# Designing a minibinder against Elongin-B

A phenylalanine on a strand of Elongin-B lies at the centre of this site, offering a binder both an aromatic ring to cover and a backbone to pair with.

Target sequence: MDVFLMIRRHKTTIFTDAKESTTVYELKRIVEGILKRPPEDQRLYKDDQLLDDGKTLGDSGFTNQTARPQAPATVGLAFRISDDAFEQLQVDPFSNPPELPDVMKPQDSGSTANEQSVQ

Starting binder, 91 residues: GEEEEEIVEVLEELMEKGEDPEELMRLIFIYYARYRAKKRRAKEKGNEEEAEELERVLRRLKRLFDEVNRRYNSGGGDDEITMYMRFLFDQ

Predicted structure:
């Protein structure tokens, strides 16, 4: 099952998909490819809960139902700052959403159920 | 289709109006993910024309994401806002 994520640290955001079966460690490898920090220098979080490298995203609470394309789930990211310490988790809030034109508002035409699980 | 192209045009207009780049890129990702799923469904139904139309829309959305990100990053090295969009699974 596909999951849709925002991996966020301070003002950095990585928008990515993954699988419920993807491990937390594998997600750290994706981050490494983009931000050039190895997995041992990363902590990933769901809300305030530190994620375990060996667990899958699904076992960590990221499911097709909670990490949907139209509502990606947030994964917090913190980096190591020394041999013995990581920075405090801080994810800056998004700015205020813009006022949406009618065409972009939640759809009121057709079946909207298809937008989250089109398989 | 017409709906998808209208959404892209609205997103482009929001960029030109100087809307907040963080929220704009989030919207682009949401619609990109939605239209990628719709393209997959069209291919499964054998509707190759719809799938190709959606592919063109997806390319426009990707270019738009990159343009918003470039404008934001080229606006100053001290903005600290950096956005990446990566899809690991092809449709």
């Amino acid at each position: 099952m596909d999951v849709f994520l925002m991996i966020r640290r301070h003002k950095t955001t990585i928008f990515t998909d993954a699988k419920e079966s993807t491990t937390v460690y594998e997600l750290k490898r994706i981050v490494e490819g983009i931000l050039k920090r190895p997995p041992e220098d990363q902590r990933l979080y769901k809300d305030d809960q530190l994620l375990d490298d060996g667990k899958t995203l699904g076992d960590s609470g990221f499911t097709n139902q909670t990490a949907r394309p139209q509502a990606p789930a947030t994964v917090g990211l913190a980096f190591r700052i020394s041999d013995d310490a990581f920075e405090q988790l801080q994810v800056d809030p998004f700015s205020n959403p813009p006022e949406l034109p009618d065409v972009m508002k939640p759809q009121d035409s057709g079946s909207t159920a298809n937008e989250q699980s089109v398989q | 289709g017409e709906e998808e192209e209208e959404i892209v045009e609205v997103l482009e207009e929001l960029m030109e109006k100087g809307e907040d780049p963080e929220e704009l890129m989030r919207l682009i990702f949401i619609y990109y993910a939605r239209y990628r799923a719709k393209k997959r469904r069209a291919k499964e139904k054998g509707n190759e024309e719809e799938a190709e139309e959606l592919e063109r829309v997806l390319r426009r959305l990707k270019r738009l994401f990159d343009e918003v990100n470039r404008r934001y990053n080229s606006g100053g090295g001290d903005d600290e806002i950096t956005m990446y969009m990566r899809f690991l699974f092809d449709q």

That residue is the target's Phe15. The binder's strand pairs alongside it, helix 2 covers its ring, and helix 1 reaches target Val103 and Met104. All structures and changes in binding here are computed, not measured. Each candidate carries replacements in the binder and is compared with the reference, the best design so far.

## Ile81Val and Phe89Leu

What do smaller hydrophobic residues do in the loops flanking the binder's strand?

Result: Ile81Val with Phe89Leu comes out level in the prediction and is not kept. Val81 touches target Lys11 as isoleucine does. Leu89 retains the ring's contacts with target Asp17, Ala18 and Lys19, adds Asp2, and hydrogen-bonds to Asp17 through its backbone, without net benefit.

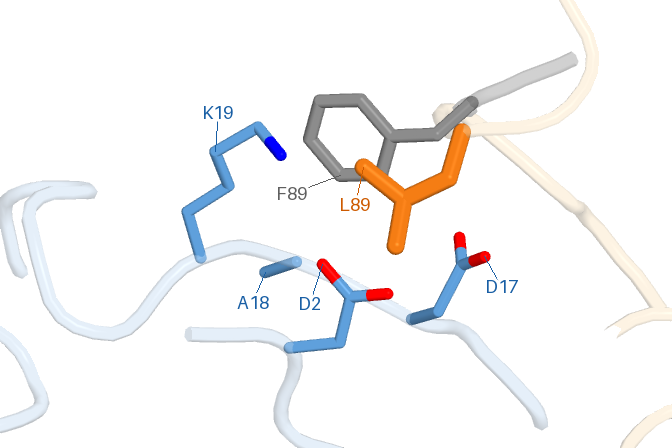
Phe89Leu is shown with the old side chain gray, the new one orange, and target Asp2, Asp17, Ala18 and Lys19 blue. The close-ups each come from a single predicted structure, whose polar contacts are dashed; the description keeps to bonds found in a majority of the models.

## Arg40Trp, Phe87Tyr and Phe89Tyr

How does tryptophan in helix 2 fare alongside tyrosines in the end loop?

Result: Predicted binding holds steady with Arg40Trp, Phe87Tyr and Phe89Tyr, so the reference stays. Tyr87 still meets target Asp17, but Trp40 gives up the salt bridge to target Asp2, Tyr89 has no lasting contact, and binder Leu88 loses its contacts too. These interactions appear dispensable here.

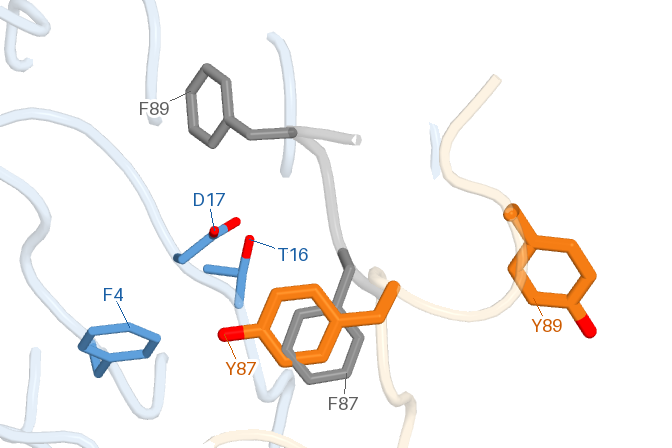
Phe87Tyr and Phe89Tyr appear near target Phe4, Thr16 and Asp17, with the old binder overlaid on the new pose.

## Glu19Asp and Glu22Ala

What follows from shortening two acidic side chains where a loop enters helix 2?

Result: Glu19Asp with Glu22Ala ties in the prediction and is set aside. Position 19 lets go of target Pro98, while Ala22 still rests against target Phe94, suggesting that glutamate's extra length contributes little there.

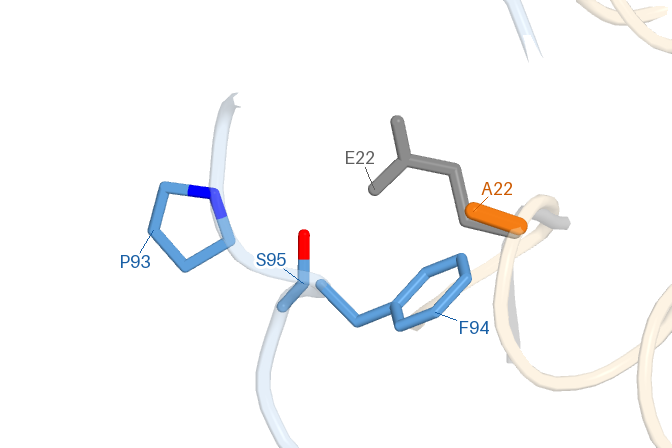
Glu22Ala is shown with target Pro93, Phe94 and Ser95.

## Glu6Gln, Leu27Val and Phe29Leu

What if helix 1 loses a charge and two hydrophobic residues in helix 2 shrink?

Result: Glu6Gln, Leu27Val and Phe29Leu bring a large predicted loss and are dropped. In the reference, Glu6 touches target Val103, Leu27 grazes target Pro98, Leu100 and Met104, and Phe29 sits among target Phe4, Phe15 and Pro72. The candidate cannot be placed reliably. Leucine may underfill the space Phe29 occupies, but no replacement is isolated.

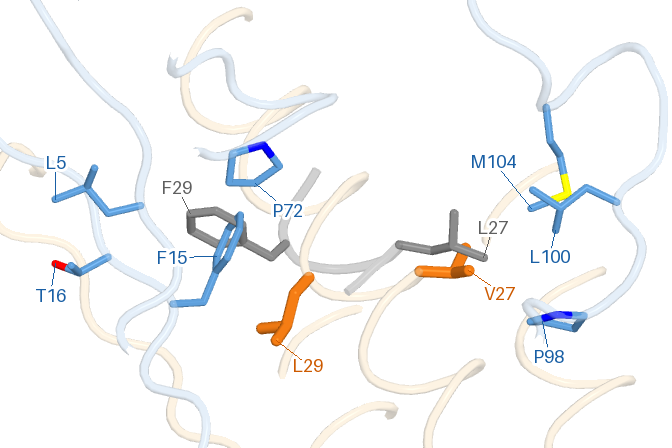
Phe29Leu and Leu27Val are shown with target Phe15, Pro72, Pro98, Leu100 and Met104.

## Glu19Lys, Phe29Tyr and Met85Lys

How do lysines in a loop and the strand combine with a hydroxyl on the ring at 29?

Result: Glu19Lys, Phe29Tyr and Met85Lys come out far behind in the prediction, and the reference stands. There, Glu19 meets target Pro98, Phe29 covers target Phe15, and Met85 brushes that same ring. The candidate has no dependable bound arrangement. Burying a hydroxyl or charge near Phe15 may be costly, though the charge reversal at 19 could also matter.

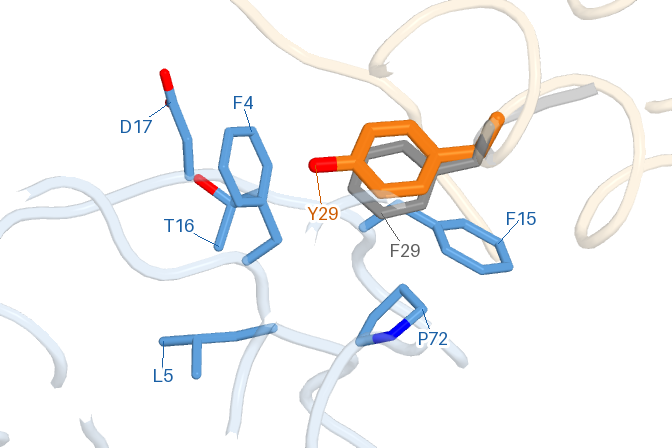
Phe29Tyr is overlaid on the earlier design's pose, beside target Phe4, Phe15 and Pro72.

## Arg40Tyr and Glu44Gln

What happens when two charges leave the far end of helix 2?

Result: Arg40Tyr with Glu44Gln makes no appreciable predicted difference and is not adopted. The salt bridge to target Asp2 disappears, and position 44 has no stable contact either way. Exposed salt bridges often contribute little, which would fit both Arg40 replacements.

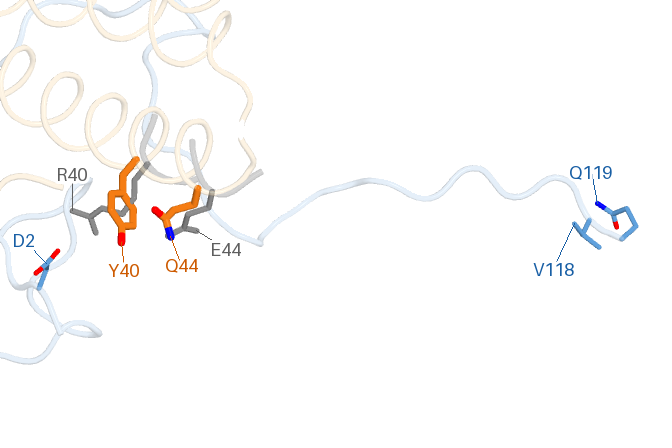
Arg40Tyr and Glu44Gln appear with target Asp2, Val118 and Gln119.

## Ile81Tyr, Thr82Asn and Met83Thr

How does the start of the strand respond to new side chains?

Result: The prediction is about even for Ile81Tyr, Thr82Asn and Met83Thr, leaving the reference in place. Tyr81 only skims target Lys11, but Asn82 preserves the backbone bonds to target Lys11 and Thr13, and Thr83 still meets target Phe15. Pairing through the backbone probably explains this tolerance.

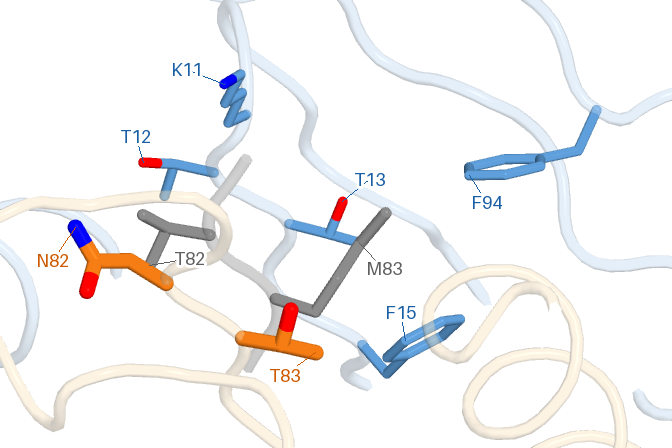
Thr82Asn and Met83Thr are drawn with target Lys11, Thr13 and Phe15.

## Leu27Tyr

What does an aromatic ring do at this helix 2 position?

Result: Leu27Tyr draws level in the prediction and is not retained. Tyrosine lies against target Leu100 and Met104, which leucine only grazes. There seems to be room for bulk, but little reward.

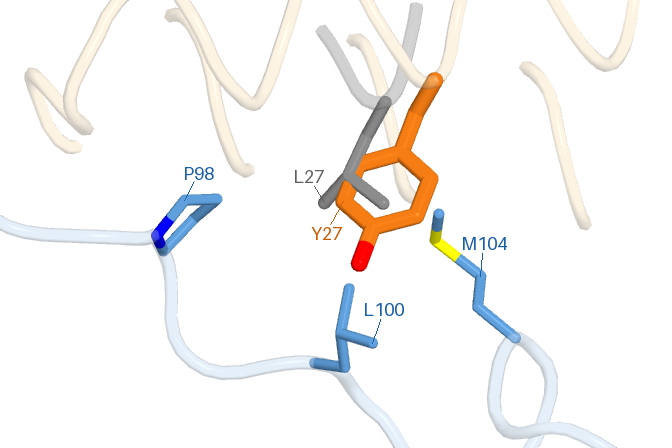
Leu27Tyr is shown beside target Pro98, Leu100 and Met104.

## Glu22Asp

What if position 22 keeps its charge on a shorter side chain?

Result: Glu22Asp comes out ahead in the prediction and becomes the reference. Aspartate keeps the contact with target Phe94 and adds hydrogen bonds to Ser95, including its backbone. The shorter chain probably positions its carboxylate better, an advantage alanine cannot offer.

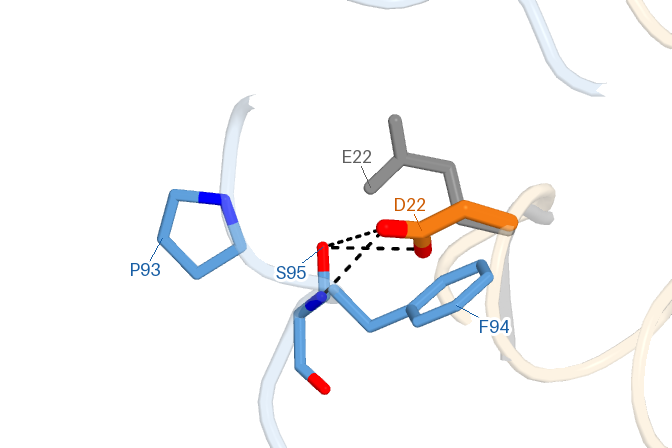
Glu22Asp is shown with target Pro93, Phe94 and Ser95.

## Leu27Lys

How does a positive charge fare at position 27?

Result: A large predicted loss follows Leu27Lys, which is discarded. In the current reference, leucine rests on target Pro98 and Leu100. Lysine meets Met104 instead, and binder helix 1 loses contacts with target Pro98, Pro101 and Val103. Since tyrosine is tolerated, the likely problem is a charge amid hydrophobic residues.

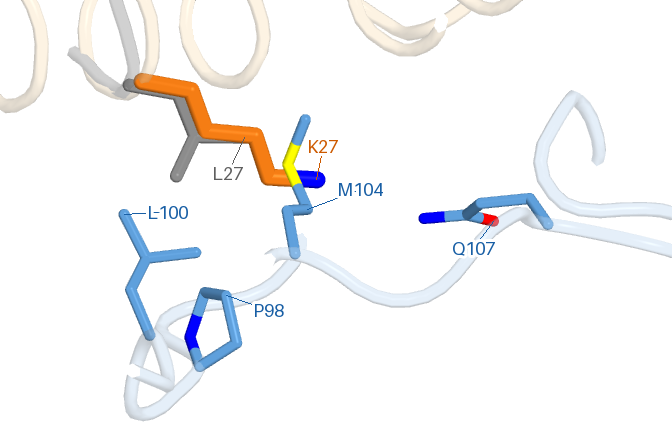
Leu27Lys appears with target Pro98, Leu100, Met104 and Gln107.

## Tyr31Phe

What comes of removing this hydroxyl from helix 2?

Result: Tyr31Phe leaves predicted binding about the same and is not kept. The hydrogen bond to the backbone of target Met104 goes, but the ring stays against that residue and appears sufficient.

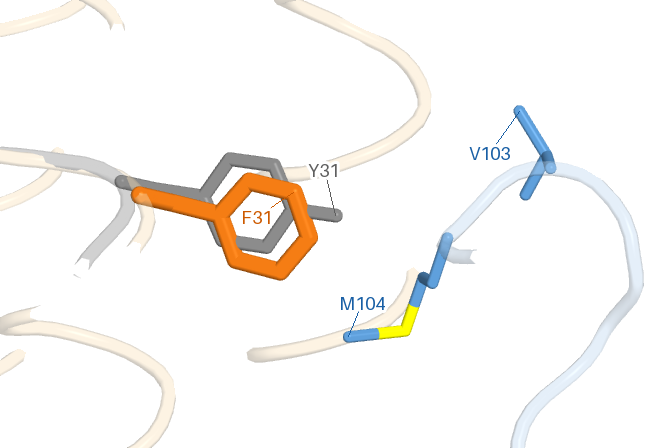
Tyr31Phe is drawn beside target Val103 and Met104.

## Tyr84Phe

What does the same replacement do on the strand?

Result: Tyr84Phe is neutral in the prediction, so tyrosine stays. Both residues pair with the backbone of target Thr13 and Phe15 and nestle against Ile14, Ile34 and Leu35. None of this requires a hydroxyl.

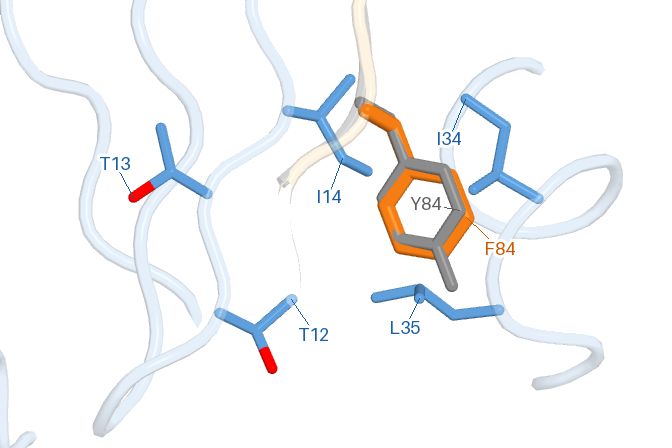
Tyr84Phe is shown with target Thr13, Ile14, Ile34 and Leu35.

## Asp22Glu and Glu23Arg

What if glutamate returns at 22 while its helix neighbour reverses charge?

Result: Asp22Glu with Glu23Arg comes out behind in the prediction and is dropped. Glu22 still touches target Phe94, but holds Ser95 only by a bond to its backbone. Arg23 keeps target Pro98 while losing Ser95 and Pro97. Undoing Glu22Asp plausibly contributes, and arginine's share is unknown.

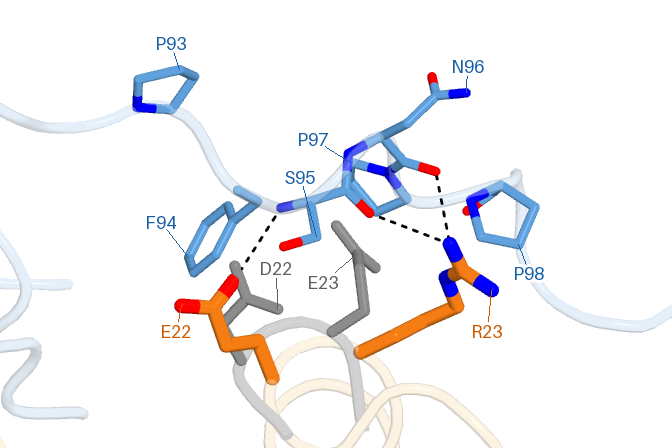
Asp22Glu and Glu23Arg appear along the target stretch from Pro93 to Pro98.

## Thr82Glu and Leu88Pro

How does glutamate in the strand combine with proline in the following loop?

Result: Thr82Glu with Leu88Pro gives a predicted gain, and both join Asp22 in the reference. Glu82 keeps the backbone pairing and adds contact with target Thr12. Pro88 stays against target Ile30 but loses leucine's backbone bond to Asp17. Glutamate may complement nearby target Lys11, and proline may stiffen the loop, but their effects cannot be separated.

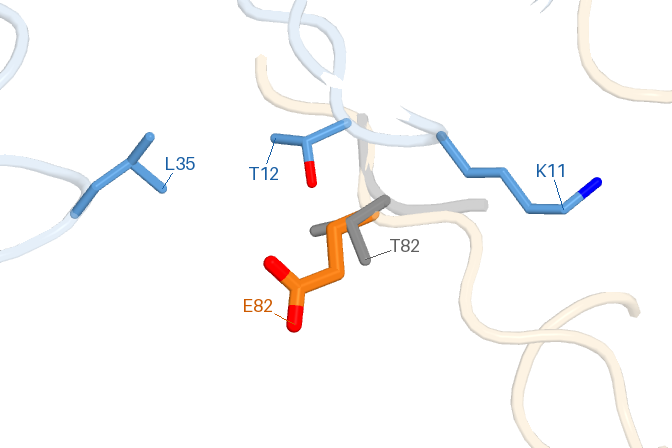
Thr82Glu is shown with target Lys11, Thr12 and Leu35.

## Glu3Arg, Leu11Phe and Met25Asn

What do a charge reversal and a ring in helix 1 do alongside an amide in helix 2?

Result: Glu3Arg, Leu11Phe and Met25Asn come out far ahead in the prediction and are all carried forward. Arg3 hydrogen-bonds to the backbone of target Val103, where glutamate has no lasting contact. Phe11 meets target Met104 as leucine does, and position 25 still only grazes target Phe15. Firmer anchoring of helix 1 is plausible, though no single replacement can be credited.

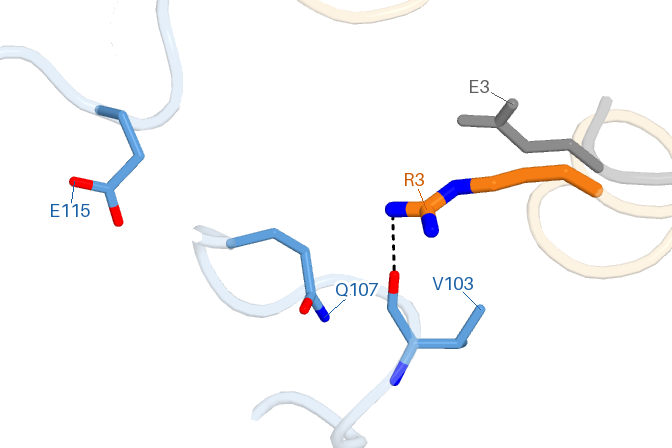
Glu3Arg appears with target Val103, Gln107 and Glu115.

## Glu23Ile and Phe89Asn

What if position 23 in helix 2 turns hydrophobic and loop position 89 turns polar?

Result: Glu23Ile with Phe89Asn produces a predicted loss, and the reference stands. Ile23 adds target Ser95 and Asn96 to its Pro97 and Pro98 contacts. Asn89 trades the ring's contacts with target Thr22 and Ile30 for hydrogen bonds to Asp2, Asp17 and Ala18. The contacts do not readily explain the loss.

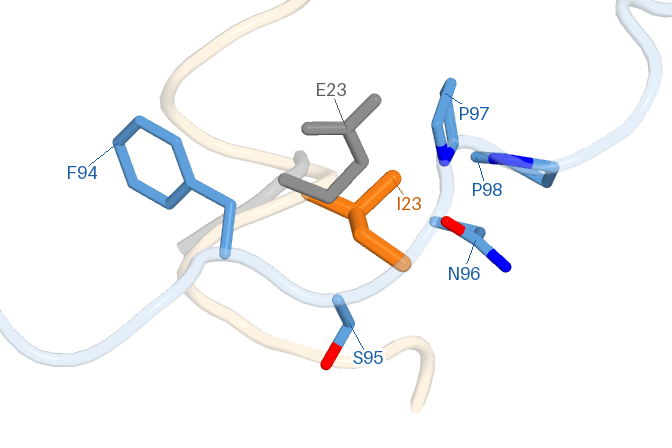
Glu23Ile is drawn along the target stretch from Phe94 to Pro98.

## The resulting design

The best design carries Glu3Arg, Leu11Phe, Glu22Asp, Met25Asn, Thr82Glu and Leu88Pro, and comes out far ahead of the start in the prediction.

Final sequence: GEREEEIVEVFEELMEKGEDPDELNRLIFIYYARYRAKKRRAKEKGNEEEAEELERVLRRLKRLFDEVNRRYNSGGGDDEIEMYMRFPFDQ

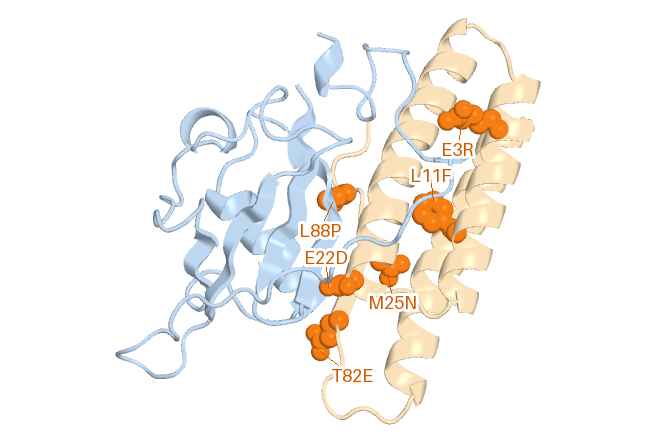
The final complex shows the target in pale blue and the binder in pale orange, with replaced side chains as orange spheres.

## What does Elongin-B want from a binder?

The predictions favor a binder whose strand residues 82, 84 and 86 pair with target Lys11, Thr13 and Phe15, with Phe29 covering the Phe15 ring. Either tyrosine or phenylalanine serves at binder positions 31 and 84. Aspartate at 22, facing target Ser95, is the clearest single preference, while position 27 suits uncharged leucine or tyrosine. Binder Glu82 and Pro88 are favored together, as are Arg3, Phe11 and Asn25.

The predictions argue against lysine at 27. They also suggest keeping binder Phe29 and Glu23, although the losses there all involve accompanying replacements. The Arg40 salt bridge appears optional, and extra contacts alone do not ensure a predicted gain.